# Side-chain changes in a nanobody designed against a plasmid stabilization protein

The target was a plasmid stabilization protein from Actinomycetes, possibly a single domain of it. Its site was a largely hydrophobic helical surface with an adjoining strand.

Target sequence: MNYRITWEPSATHAAVRFLKDDPAGLAAVYEAVDTLAKEPRPTGSTAYGPNIRRLRVGDYRVLYVIDEDVIRILVTNLGRTP

Starting nanobody: QVQLQESGGGLVQAGGSLKLSCTASGLTFDRLAVGWFRQIARKKREFVASILVADGATNYLDSVKGRFIISRDDAKNTLYLQMNSLKPEDTAVYYCAAFVLIPDGGYLILHLYWGQGTQVTVSS

A model of the two together, with the target as the first chain:
Amino acid sequence: MNYRITWEPSATHAAVRFLKDDPAGLAAVYEAVDTLAKEPRPTGSTAYGPNIRRLRVGDYRVLYVIDEDVIRILVTNLGRTP
Amino acid sequence: QVQLQESGGGLVQAGGSLKLSCTASGLTFDRLAVGWFRQIARKKREFVASILVADGATNYLDSVKGRFIISRDDAKNTLYLQMNSLKPEDTAVYYCAAFVLIPDGGYLILHLYWGQGTQVTVSS
Repeated sequence: MNYRITWEPSATHAAVRFLKDDPAGLAAVYEAVDTLAKEPRPTGSTAYGPNIRRLRVGDYRVLYVIDEDVIRILVTNLGRTP
Repeated sequence: QVQLQESGGGLVQAGGSLKLSCTASGLTFDRLAVGWFRQIARKKREFVASILVADGATNYLDSVKGRFIISRDDAKNTLYLQMNSLKPEDTAVYYCAAFVLIPDGGYLILHLYWGQGTQVTVSS
């Protein structure tokens, strides 16, 4: 099953900010998020609830919601460890 | 339709040089950053070099710094990677990449596009 991946505006704004000083790290984030389309609950992610998960990619943390009814992943937050 | 096409790969002796090109077509949206990545067999794709479009700032992988030069020709809509002092460890498939803002549902999302890749082989 291929989940459709979408990004909330706040997560997109964060991605644009991080792109300015870390294009390499952000590319790694995008590749890891793309793998969620086929595996929404990978072993490298942490559960925050039945459909809410957090994925670590290097210094980045990706918070996302899995919607099983419409087969969608919504990236709600993107953060970076200071 | 955004399409990225690399060219300029091939076989070269260690110490030699190659210049890669990437031509973009179908770009109707703002590119924020463009760059090159490479994939060595059975490994994850790794960052090589990038340019931020707004101010031209460049970044390089430490192991290629001083040997590789990323550049653009806006008139030709082409991204380049000049690769000098090549080593066998530089052997990889090289990919052009672009971060592009795209409209989606009344707001913008940032998307990452990839080219098809071009093989670079450096013989000892």

All structures and changes in binding came from computation, not measurement. Each candidate was built on and compared with the reference, the best design up to that point. Changes always refer to the binder, numbered sequentially rather than by an antibody scheme.

## L32Y + F99W

Our model suggested that L32Y + F99W left recognition of the target about the same. In CDR1, Y32 kept leucine's contacts with target V16 and L19. In CDR3, W99 retained target L19 and A27 but lost L26 and Y30, so the larger rings brought no evident gain.

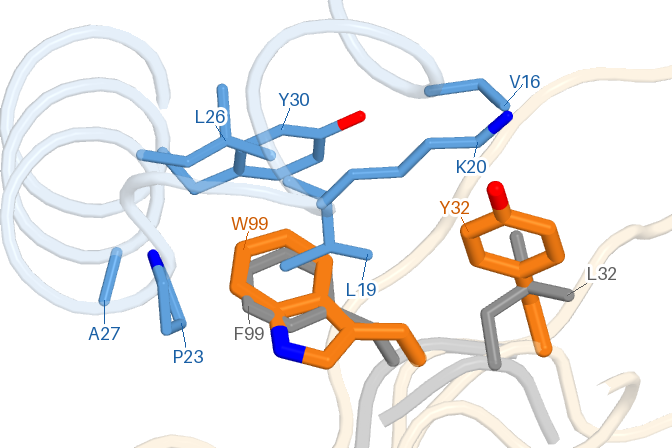
L32Y and F99W near target V16, L19, L26, A27 and Y30, with old side chains gray, new ones orange and target residues blue. Only one of the repeated predictions is pictured each time, with dashes for its possible hydrogen bonds; only those that persist from model to model count as bonds in the text.

## Y107R

With Y107R present, the binder's predicted hold was essentially unchanged. This CDR3 residue rested against target P9 before and after, suggesting that arginine's aliphatic stem could replace the ring.

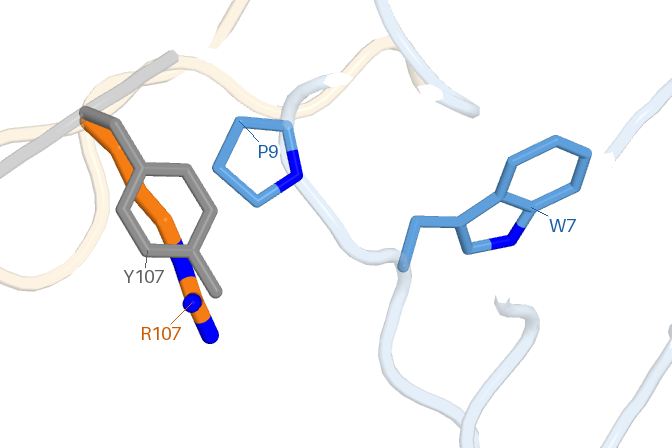
Y107R beside target W7 and P9.

## V34M + Y107R

V34M + Y107R made the binder superior to the reference in predicted binding, and both changes were kept. R107 again met target P9, while CDR1 position 34 had no persistent target contact in either form. Since Y107R alone was neutral, methionine probably mattered, although the contacts did not show how.

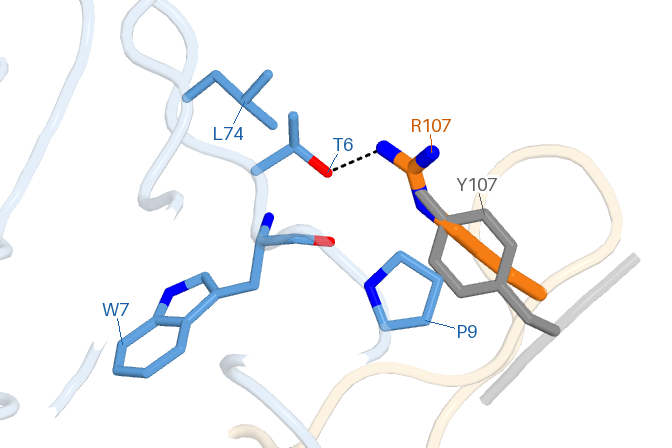
Y107R with target T6, W7, P9 and L74.

## L32A

With L32A in place, computed binding was weaker than for the reference. Leucine had covered target V16 and L19, whereas alanine only grazed L19. A methyl group was probably too small to shield this hydrophobic patch.

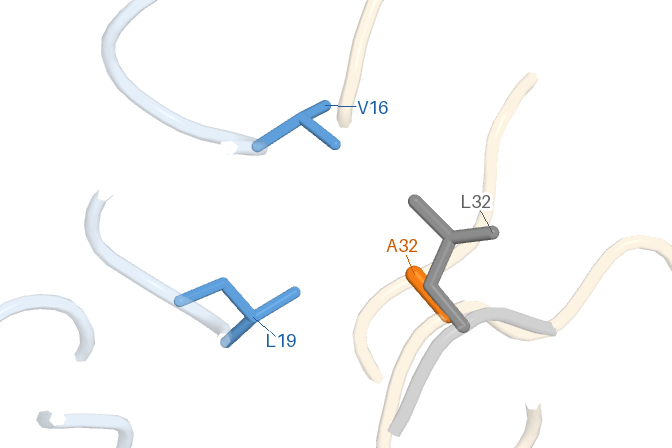
L32A beside target V16 and L19.

## S50Y

For S50Y, the predicted effect on binding was unfavorable. Both side chains at this CDR2 position lay against target P23. The ring found no new partner and may have crowded a space suited to serine.

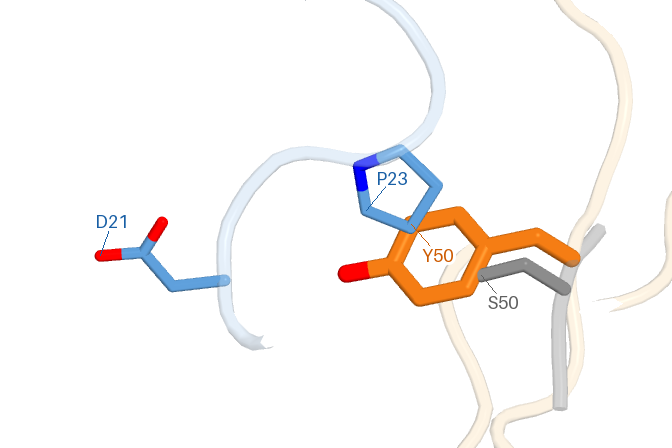
S50Y near target D21 and P23.

## D104G + I109L

D104G + I109L, both in CDR3, was predicted to be detrimental to binding. Glycine removed the hydrogen bond from binder D104 to target T6. I109 had brushed target T6, W7 and T12, while leucine brushed only W7. The lost bond was a plausible cause, but was not isolated.

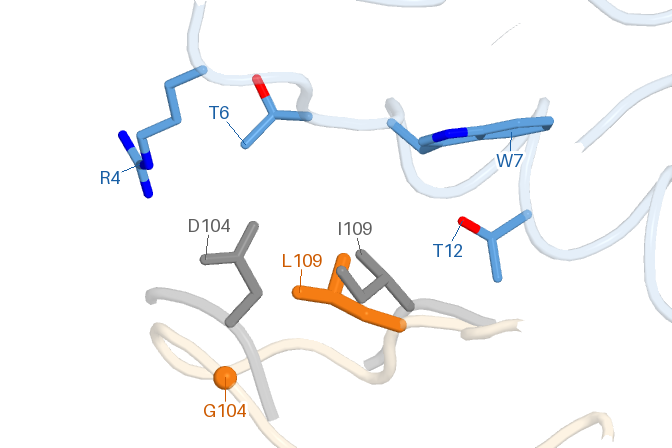
D104G and I109L with target R4, T6, W7 and T12.

## A33Y + F99W

Our model suggested that A33Y + F99W severely hindered recognition. In CDR1, Y33 stayed on target L19, while W99 exchanged target Y30 for P23. Binder F47 gained P23, but binder L32, S50 and L52 lost target L19, P23 and K20, respectively. Because F99W had been tolerated alongside L32Y, crowding by Y33, alone or with W99, seemed likely.

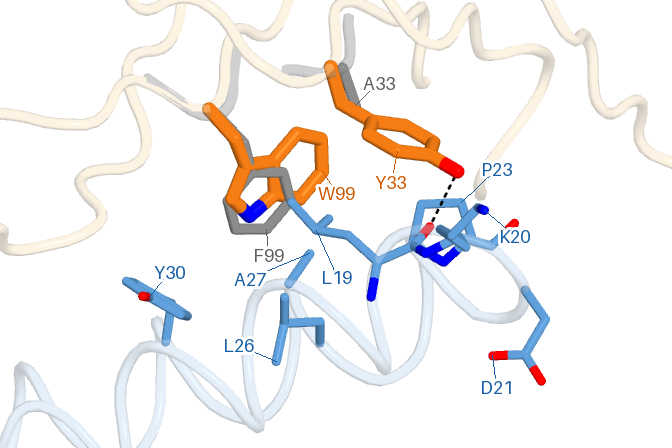
A33Y and F99W among target L19, K20, P23, L26, A27 and Y30.

## R107G + L112F

With R107G + L112F present, the modelled hold loosened. Glycine gave up the contact with target P9, and F112 in CDR3 merely reproduced leucine's contacts with target A27 and Y30. Lost packing or greater loop flexibility could have been responsible, as could the bulkier ring.

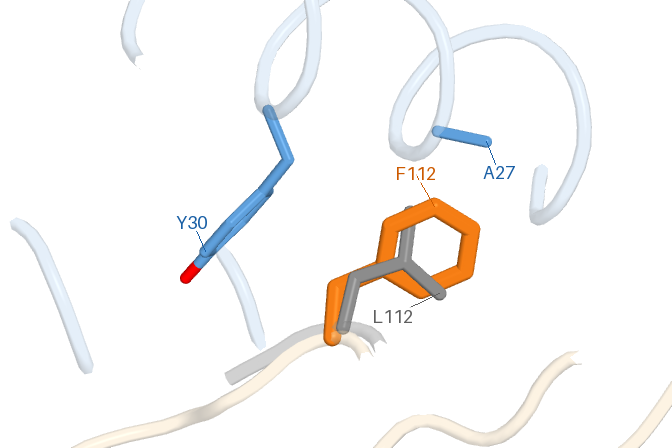
L112F beside target A27 and Y30.

## L101F + L110I

L101F + L110I left the binder on par with the reference in predicted binding. In CDR3, F101 turned a glancing contact with target V16 into a fuller one. I110 kept target Y30 and gained T12, but lost A15, V16, L19 and the backbone hydrogen bond to Y30. Binder F47 and I109 settled against target P23 and W7, respectively, so gains may have offset losses.

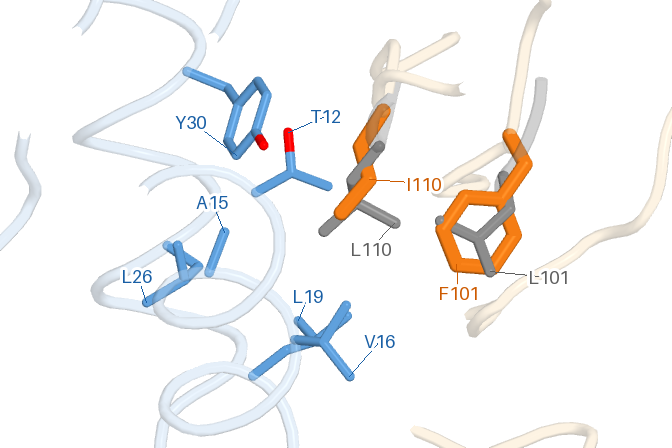
L101F and L110I with target T12, A15, V16, L19 and Y30.

## A33L + L108P

With A33L + L108P in place, computed binding was stronger, and this candidate became the reference. L33 spanned target L19 and P23, where alanine had reached only L19. P108 in CDR3 skimmed target T12, as leucine had. Binder F47 gained P23, while binder L32 lost L19 and L110 lost V16. Better hydrophobic filling, a stiffer loop or both could explain the gain.

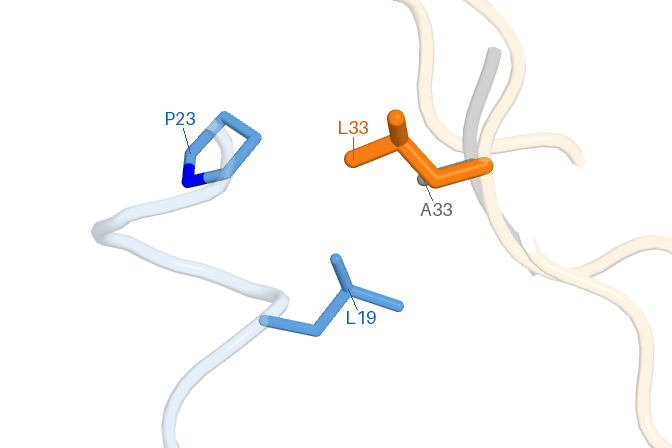
A33L beside target L19 and P23.

## L110R

For L110R, the predicted effect was strongly unfavorable. Leucine had contacted target A15 and Y30, with a backbone hydrogen bond to Y30, whereas arginine only grazed target D34. The binder shifted, losing its contacts with target V16 and P23 through L32 and L33, and the salt bridge from its R45 to target E31. New contacts around target Y30 and E31 did not compensate. The hydrophobic site apparently could not accommodate a charge.

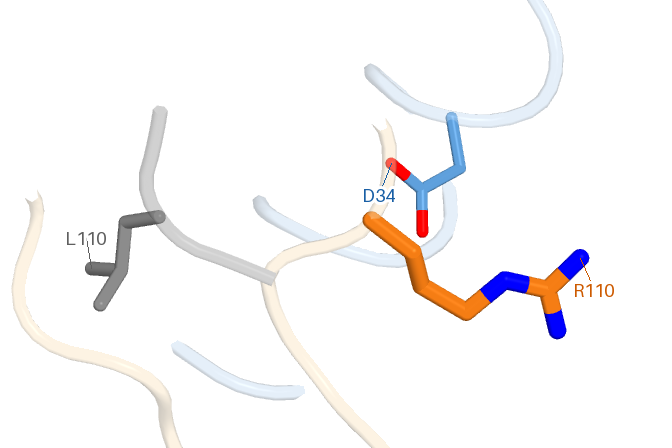
L110R near target D34, with the old binder laid onto the new pose.

## L32F + F99Y

L32F + F99Y was predicted to be highly detrimental. F32 extended from target V16 to L19 and K20, and Y99 hydrogen-bonded to the target backbone at P23 and A27. However, although binder L110 gained target V16, it lost its packing against Y30, and binder R45 and W114 lost target E31. A hydroxyl in this nonpolar region may have disturbed the fit, though F32 could also have contributed.

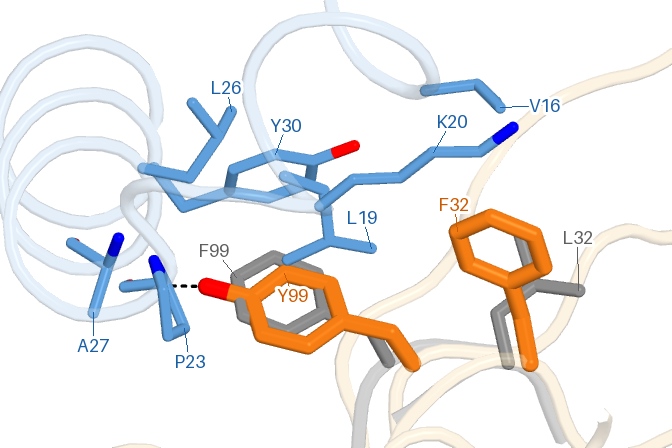
L32F and F99Y among target V16, L19, K20, P23, A27 and Y30.

## I109V

Our model suggested that I109V had little effect on recognition. Both residues only skimmed target T12, and binder L32 regained target L19. The extra carbon of isoleucine seemed dispensable at this peripheral position.

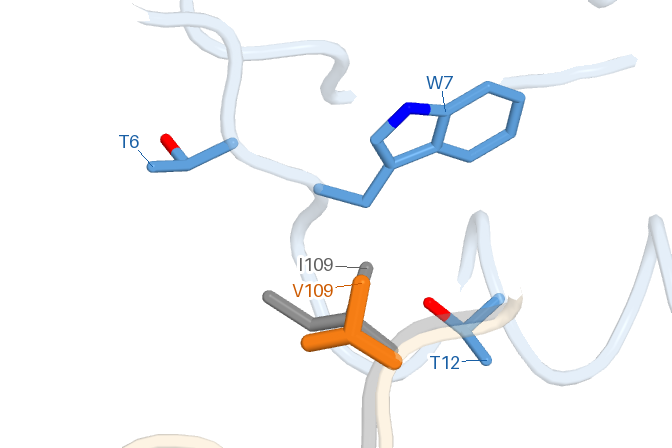
I109V near target T6, W7 and T12.

## L32P + I109L

With L32P + I109L present, the predicted hold stayed about the same. Position 32 moved from target V16 to L19, and binder L101 took over V16. L109 leaned on target W7 instead of brushing T12, while binder L110 lost its backbone hydrogen bond to target Y30. These exchanges may have balanced out.

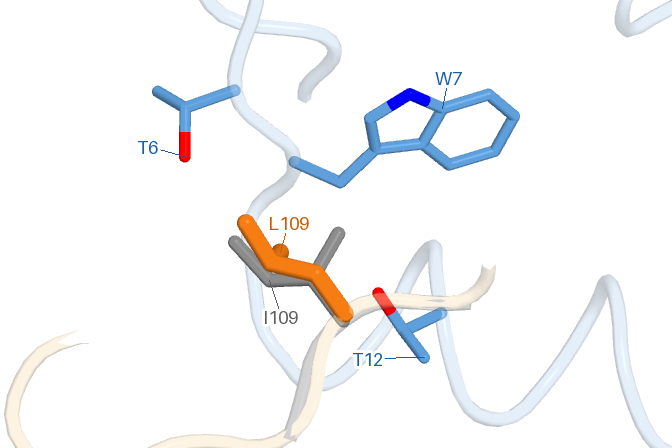
I109L near target T6, W7 and T12.

## S50Y + L110Y

S50Y + L110Y made the binder far inferior to the reference in predicted binding. Binder S50 had contacted target P23, and L110 target A15 and Y30, but the new complex could not be placed reliably enough to assign contacts. S50Y had already been unfavorable alone, and a second ring may have added crowding.

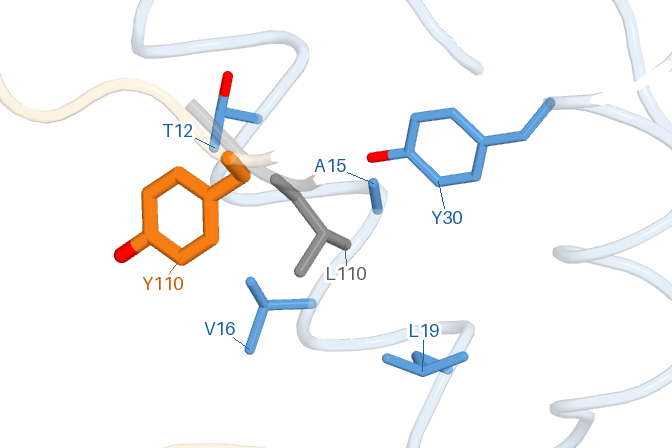
L110Y with target T12, A15, V16, L19 and Y30.

## H111S

With H111S in place, computed binding was stronger, and the change was carried forward. This CDR3 histidine had no lasting target contact, and serine only grazed target Y30. Elsewhere, binder D104 gained a salt bridge with target R4 and a hydrogen bond to T6, and binder L110 regained target V16. The smaller residue probably let the loop seat better.

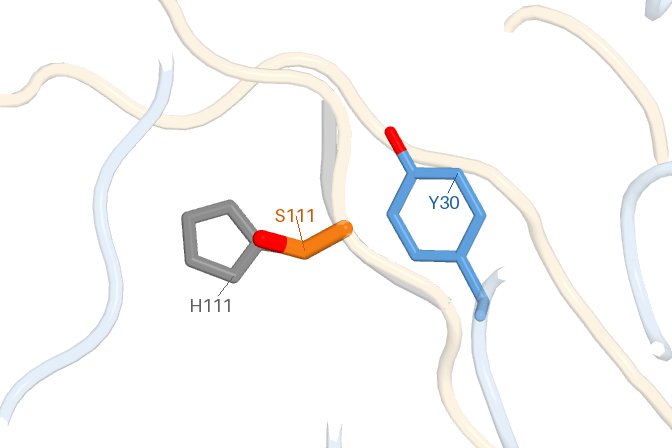
H111S beside target Y30.

## L33V + D55S

For L33V + D55S, the predicted effect was unfavorable. V33 still met target L19 and P23, and CDR2 position 55 had no stable target contact either way. Binder W114 gained a hydrogen bond to target E31, but binder F47 lost P23 and D104 lost R4 and T6. Either change might have subtly altered the binder's seating.

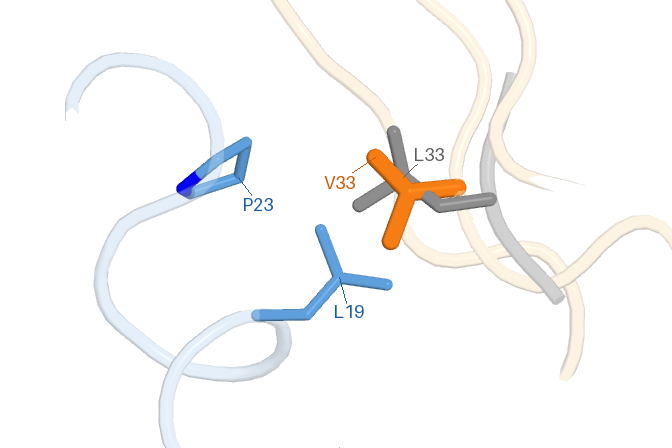
L33V beside target L19 and P23.

## L52N + D104E

L52N + D104E was predicted to be detrimental. Asparagine in CDR2 lost leucine's contact with target K20. Glutamate kept the negative charge but engaged neither target R4 nor T6, suggesting that side-chain length mattered. The two losses could not be separated.

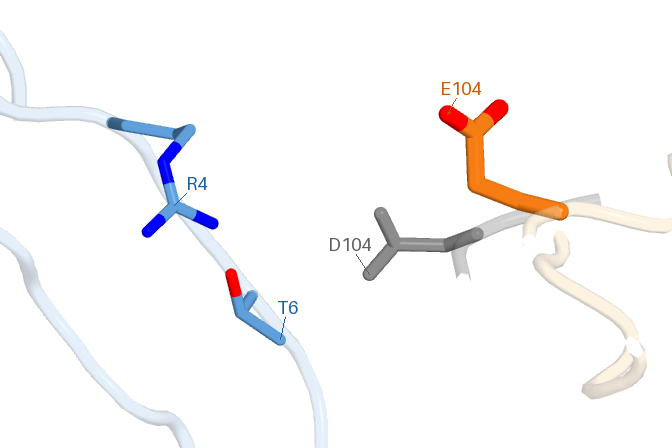
D104E near target R4 and T6.

## The resulting design

The best design was the H111S candidate, which carried A33L + V34M + Y107R + L108P + H111S. Its interface was modelled with confidence, and its predicted binding was far better than that of the starting nanobody.

Final sequence: QVQLQESGGGLVQAGGSLKLSCTASGLTFDRLLMGWFRQIARKKREFVASILVADGATNYLDSVKGRFIISRDDAKNTLYLQMNSLKPEDTAVYYCAAFVLIPDGGRPILSLYWGQGTQVTVSS

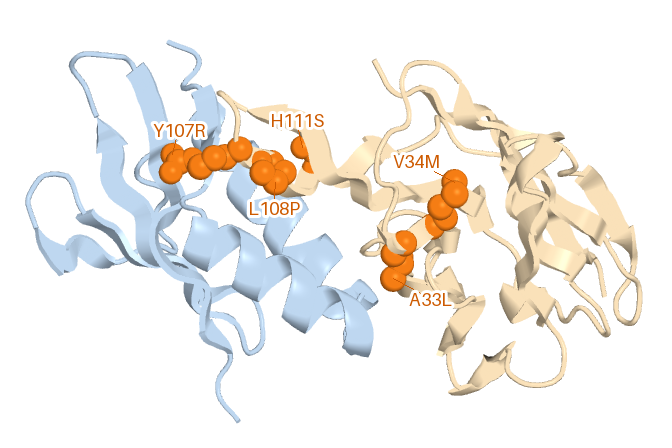
The whole final complex, with the target pale blue, the binder pale orange and side chains differing from the start as orange spheres.

## What the predictions favored

The predictions favored moderately sized hydrophobic side chains over the target's helical surface. Binder L110 covered target A15, V16, L19 and Y30, and F99 covered target L19, L26, A27 and Y30. Binder L32 met target V16, while L33 bridged target L19 and P23. Binder F37, F47, L112 and W114 extended the interface across target P23 to E31.

At the margins, the predictions favored aspartate at binder 104 for target R4 and T6, leucine at 52 for target K20, and arginine or tyrosine at 107 for target P9. Serine suited binder positions 50 and 111, and methionine appeared useful at 34 without direct contact. Binder position 109 tolerated a smaller aliphatic residue.

The clearest changes to avoid were arginine at binder 110, tyrosine at 50 and alanine at 32. Tyrosine at 33, 99 or 110 appeared only in paired changes, each with a large predicted loss, so added bulk or polarity in the hydrophobic center warranted caution.